Fitting a nanobody to an acyl-CoA thioesterase

A tyrosine sat on a beta strand of the target, an acyl-CoA thioesterase from Verrucomicrobiota. Around it lay isoleucine and valine side chains, a glutamine and several charged residues, and this mixed surface was the site for a nanobody binder. All structures and effects described here came from a structure prediction model and may not reflect real binding.

The target: MSDERIFQQTITVDKSHIDVNGHVNNVVYVQWMQDVAYAHSSSVGYDNKRLSELGSTWVIRSHFVKYHRPALLGDELIAYTWPGSIKKASALRKYKFVRVKDGATVASGESDWVYIDRNTGRPKAIEDEILSVFAELPADEEP

The starting nanobody: QVQLQESGGGLVQPGGSLRLSCAASGTTFSNLGMGWYRQAPGKERELVASILSGDKTIYAESVEGRFTISRDNVKNTLYLQMNSLKPEDTAMYYCRDLARESWGQGTQVTVSS

Numbering is sequential along each chain, with no antibody scheme. At the start, the binder's framework residues Tyr37 and Leu47 held the target's loop from Val100 to Asp102. In CDR2, Leu52 lay against target Ile78 and Ser53 hydrogen bonded to Gln8. In CDR3, Arg96, Leu98, Ala99 and Glu101 met target Gly103, Ile78, Tyr80 and Lys96, respectively. Each variant was compared with the parent, the best design up to that point. Mutated positions always belong to the binder.

The first variant, with asparagine in place of Ser30, aspartate in place of Gly33 and glutamate in place of Leu98, was predicted to be far worse than the parent. The model could not place it confidently. Leu98 had rested on target Ile78, and Gly33 had grazed Gln8 and Tyr80, so putting acids beside this partly greasy surface may have been costly.

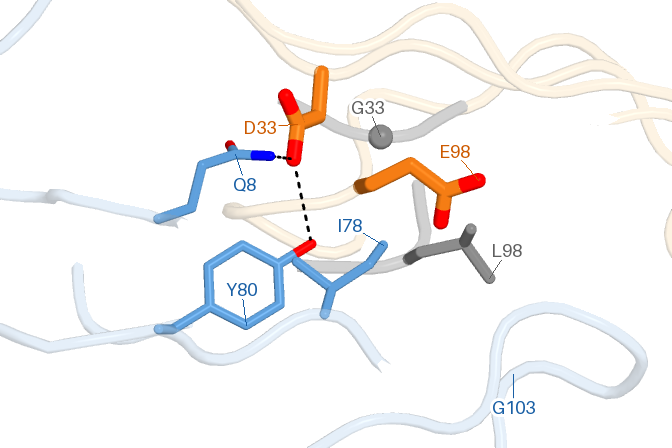
Aspartate in place of Gly33 and glutamate in place of Leu98 near target Gln8, Ile78 and Tyr80, with old side chains gray, new ones orange and target residues blue. Each close-up shows one of several predicted models, with close polar atoms joined by dashes; some don't hold up in repeat predictions, and the text doesn't count them.

With tryptophan in place of Leu52, serine in place of Ala99 and leucine in place of Arg100, expected binding was greatly reduced. No reliable pose emerged. The mutations disturbed nonpolar contacts from Leu52 to target Ile78 and from Ala99 to Tyr80, though the blame could not be divided.

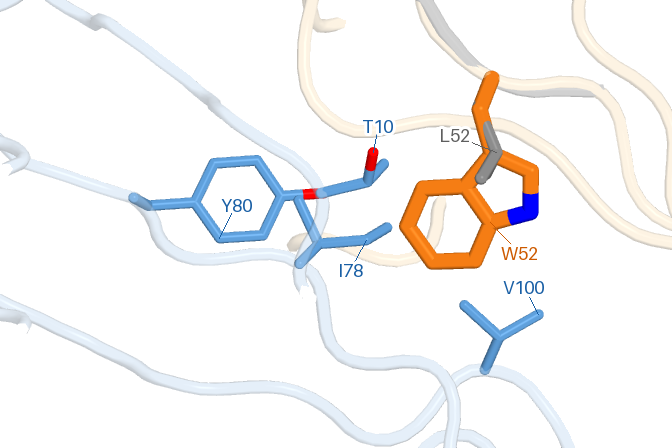
Tryptophan in place of Leu52, laid onto the parent's pose near target Thr10, Ile78 and Val100.

Arginine in place of Lys56 and proline in place of Glu101 stabilized the modelled complex, and this variant became the parent. Position 56 still only brushed target Thr10. Proline gave up a salt bridge to target Lys96 and a hydrogen bond to Thr105, and the binder's Ser53 lost its hydrogen bonds to Gln8. These contacts did not explain the gain, although proline may have stiffened CDR3.

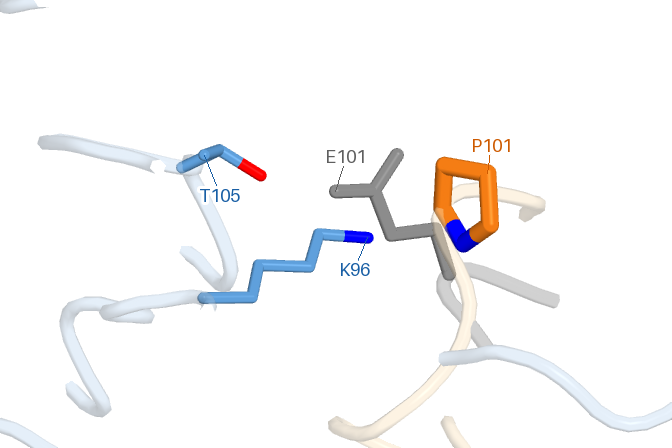
Proline in place of Glu101, with target Lys96 and Thr105.

Lysine in place of Arg56 with glutamine in place of Arg96 was likely very detrimental to predicted binding. The pose became uncertain. Lysine had been tolerated at the start, so suspicion fell on losing Arg96, whose long side chain had lain against target Gly103 while the residue hydrogen bonded to that glycine's backbone.

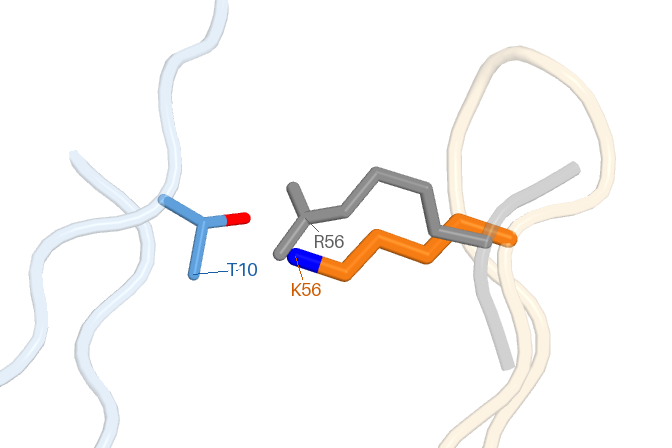
Lysine in place of Arg56, with target Thr10.

Valine in place of Leu32, glutamine in place of Leu52 and tyrosine in place of Ala99 gave a much poorer prediction than the parent. No placement was convincing. Leu32 had covered target Ile6, Gln8 and Tyr80, and Leu52 had leaned on Thr10. Ala99 had sat close enough to Tyr80 for a backbone hydrogen bond, perhaps leaving no room for a ring.

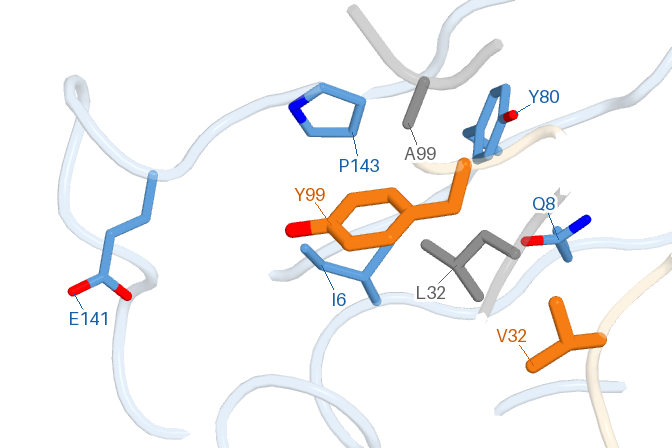
Tyrosine in place of Ala99 and valine in place of Leu32, near target Ile6, Gln8 and Tyr80.

With tyrosine in place of Arg100 and leucine in place of Pro101, computed binding fell sharply. The model found no dependable pose. The old residues had only skimmed target Glu141 and Lys96, so a change in loop shape seemed likelier than lost contacts.

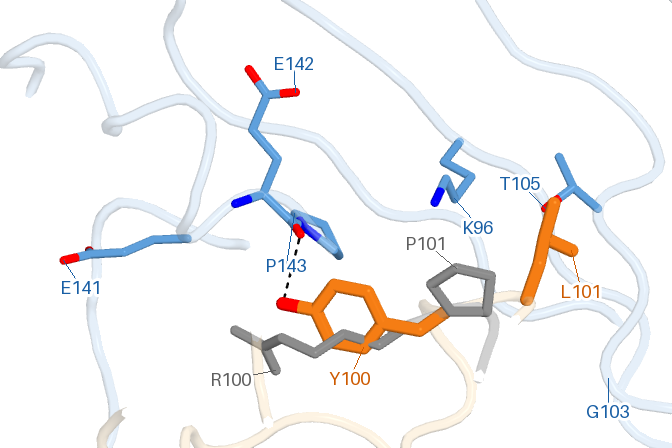
Tyrosine in place of Arg100 and leucine in place of Pro101, near target Lys96, Glu141 and Pro143.

Phenylalanine in place of Pro101, on its own, strongly destabilized the predicted complex. Its pose was unresolved. Since both glutamate and proline had been tolerated beside target Lys96, a bulky hydrophobic group was probably a poor fit there.

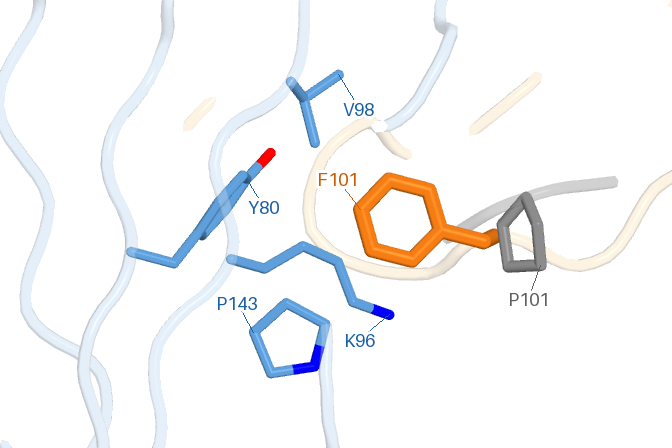
Phenylalanine in place of Pro101, with target Tyr80, Lys96 and Val98.

Isoleucine in place of Asn31, glutamine in place of Leu52 and tyrosine in place of Leu98 were together expected to be very harmful to binding. No trustworthy pose remained. Asn31 had hardly reached target Gln8, but the leucines had fitted against Thr10 and Ile78, where a polar amide or a larger ring may have sat badly.

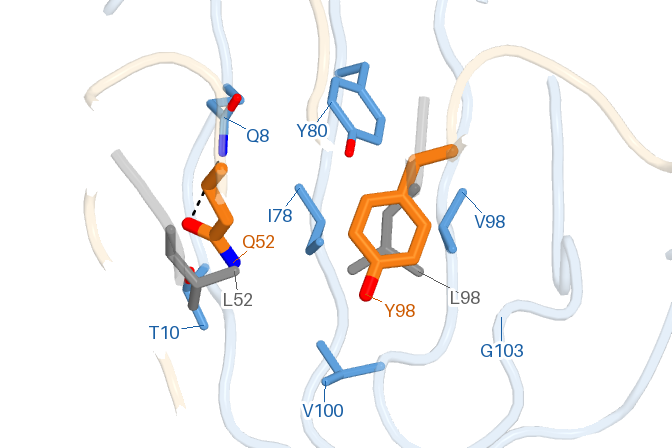
Tyrosine in place of Leu98 and glutamine in place of Leu52, near target Thr10, Ile78 and Val100.

Arginine in place of Leu52 was predicted to be far worse than the parent. This single mutation left the model unable to settle on a pose. Together with the tryptophan and glutamine variants, it suggested that the spot by target Thr10 suited a medium-sized aliphatic side chain.

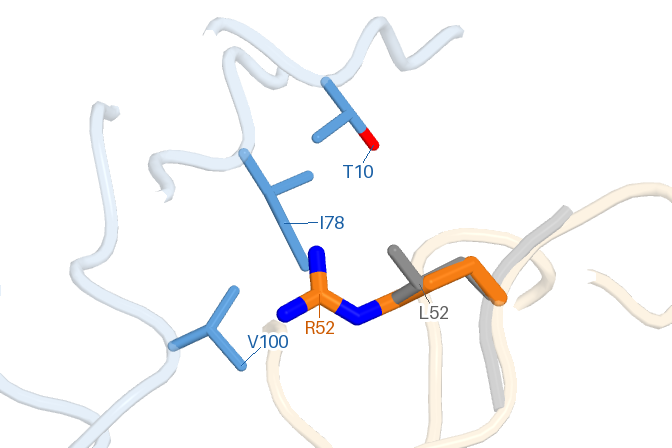
Arginine in place of Leu52, laid onto the parent's pose near target Thr10, Ile78 and Val100.

With threonine in place of Ile58, expected binding dropped steeply. The placement was again unreliable. Isoleucine had pressed against target Glu76, whose side chain has a nonpolar stem, and the smaller, more polar threonine presumably could not supply the same fit.

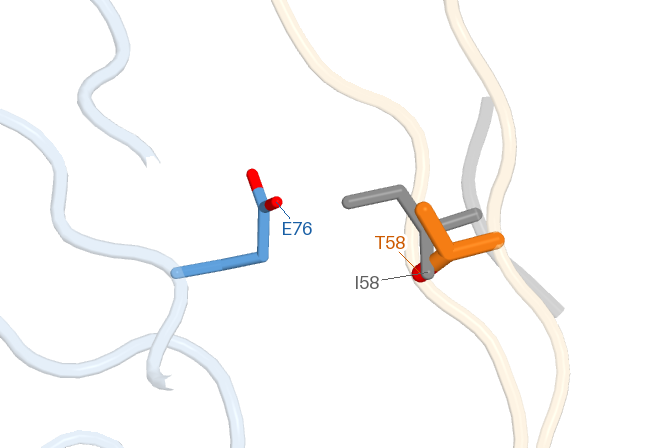
Threonine in place of Ile58, with target Glu76.

Histidine in place of Gly33 and leucine in place of Ile58 greatly destabilized the modelled complex. Yet histidine made contact with target Gln8 and Ile78, and leucine still lay against Glu76. The contacts offered no clear explanation, and either crowding at 33 or the altered branching at 58 could have mattered.

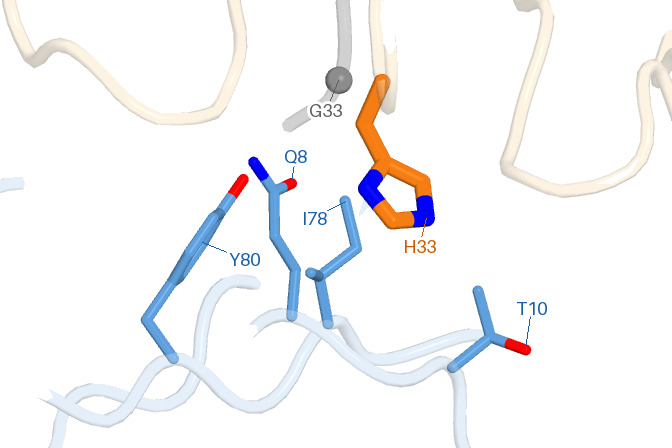
Histidine in place of Gly33, with target Gln8, Ile78 and Tyr80.

Serine in place of Gly33 was predicted to be highly beneficial for binding, and it was carried forward. Where glycine had made only glancing contact, serine hydrogen bonded to target Gln8. The binder's Leu32 eased away from Gln8, but its Ala99 gained a backbone hydrogen bond to target Lys96, and its Arg100 bonded to the backbone of Glu141 and Glu142. One small hydroxyl-bearing side chain apparently helped seat CDR3 as well.

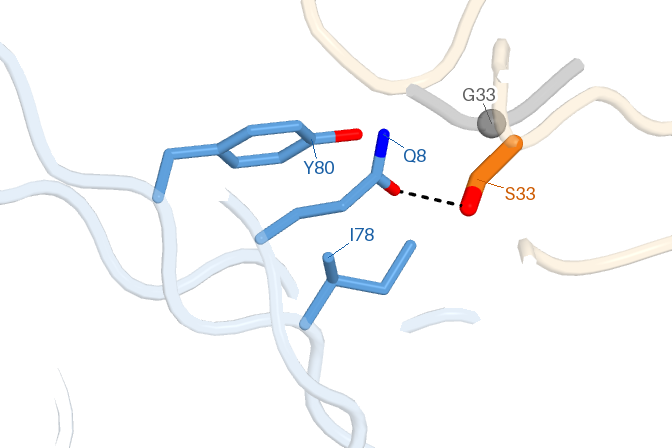
Serine in place of Gly33, with target Gln8, Ile78 and Tyr80.

Lysine in place of Thr28 with proline in place of Ser50 came out far below the parent in the prediction. Lysine traded contact with target Met1 and Ser2 for a salt bridge to Asp3, and proline settled against Val100. However, the binder's Leu52 and Ser53 lost their hold on target Thr10 and Gln8, and Arg100 lost its bond to Glu141. Proline may have distorted the start of CDR2.

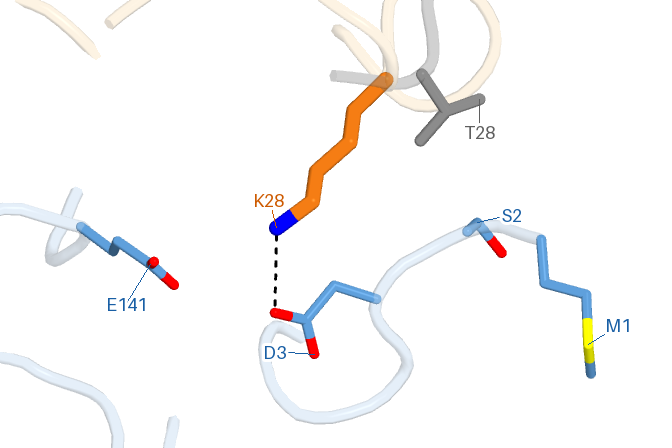
Lysine in place of Thr28, with target Met1, Ser2 and Asp3.

With alanine in place of Ser33, lysine in place of Arg56 and glutamate in place of Pro101, computed binding was reduced. Alanine touched target Ile78 and bonded to Gln8 through its backbone, but had no hydroxyl to offer. Lysine kept the salt bridge that Arg56 had by then formed with target Glu76, and glutamate recovered its links to Lys96 and Thr105. The binder's Leu52 replaced Leu98 against Ile78. Regaining a salt bridge was evidently not enough.

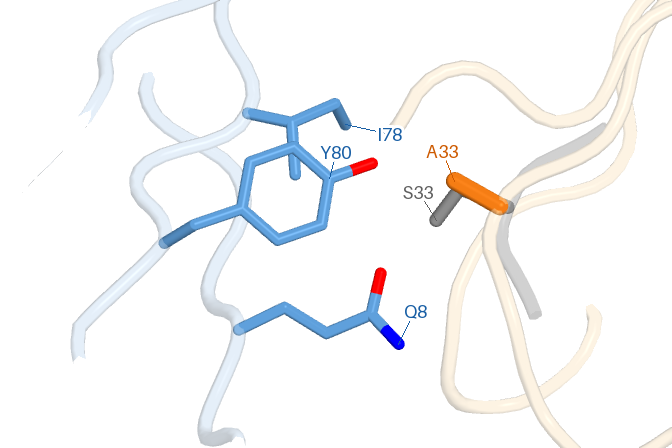
Alanine in place of Ser33, with target Gln8, Ile78 and Tyr80.

Isoleucine in place of Phe29, lysine in place of Leu32 and phenylalanine in place of Arg100 stabilized the predicted complex, and all three entered the parent. Position 29 had no lasting target contact before or after. Lys32 formed a salt bridge with target Asp3, while Phe100 exchanged arginine's hydrogen bonds for a seat against Glu142 and Pro143. Aromatic rings often pair well with proline, but no mutation here was tested alone.

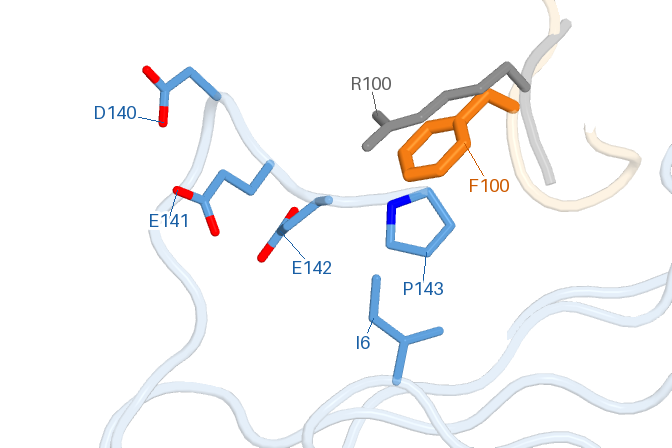
Phenylalanine in place of Arg100, with target Glu141, Glu142 and Pro143.

Valine in place of Ala99 was expected to be severely detrimental to binding. The model lost confidence in the pose. Alanine had nestled against target Tyr80 while its backbone hydrogen bonded to Tyr80 and Lys96, an arrangement that seemed too tight for even two more methyl groups.

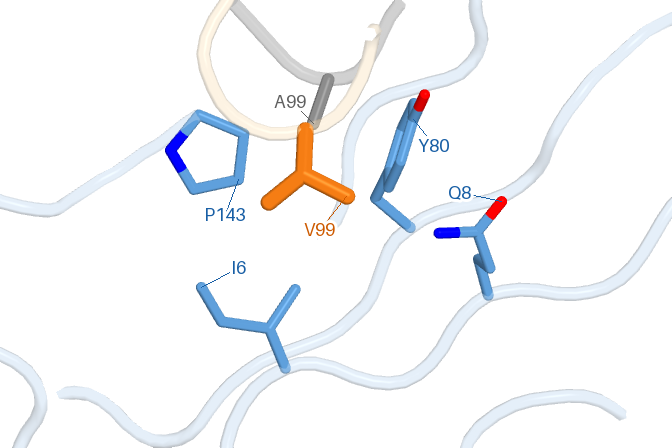
Valine in place of Ala99, with target Ile6, Tyr80 and Pro143.

Proline in place of Thr28 with arginine in place of Ser33 was predicted to be much worse than the parent. No credible pose was found. Thr28 had scarcely met target Asp3, whereas Ser33 had hydrogen bonded to Gln8 and touched Ile78, so arginine may have overfilled that space.

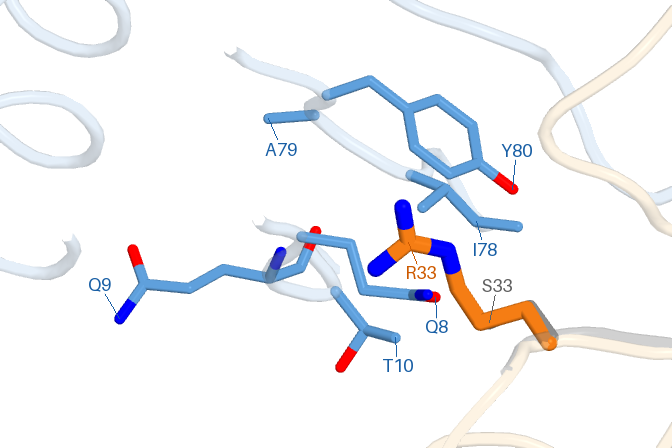
Arginine in place of Ser33, laid onto the parent's pose near target Gln8, Ile78 and Tyr80.

The best design overall thus carried Ile29, Lys32, Ser33, Arg56, Phe100 and Pro101. It was predicted to be far better than the start, with a confidently modelled interface.

The final nanobody: QVQLQESGGGLVQPGGSLRLSCAASGTTISNKSMGWYRQAPGKERELVASILSGDRTIYAESVEGRFTISRDNVKNTLYLQMNSLKPEDTAMYYCRDLAFPSWGQGTQVTVSS

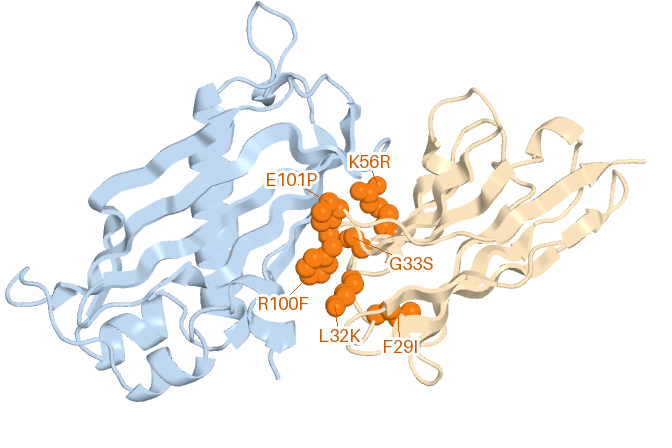
The final complex, with the target pale blue, the binder pale orange and side chains that differ from the start as orange spheres.

For this target, the predictions favored small binder residues at the center: serine at 33 to hydrogen bond with target Gln8, and alanine at 99 against Tyr80. Around them they favored aliphatic side chains, with Leu52 on target Thr10, Ile58 on Glu76 and Leu98 on Ile78 and Val100. The binder's Tyr37 and Leu47, never varied, joined Arg96 in holding the target loop from Val100 to Gly103.

At the edges, the favored combination had positive charges at 32 and 56 facing target Asp3 and Glu76, phenylalanine at 100 against Pro143, and proline at 101, though each arrived alongside other mutations. The predictions argued against bulk at 33 or 99, large hydrophobic groups at 101, polar replacements at 52 or 58, and giving up established contacts for an extra salt bridge.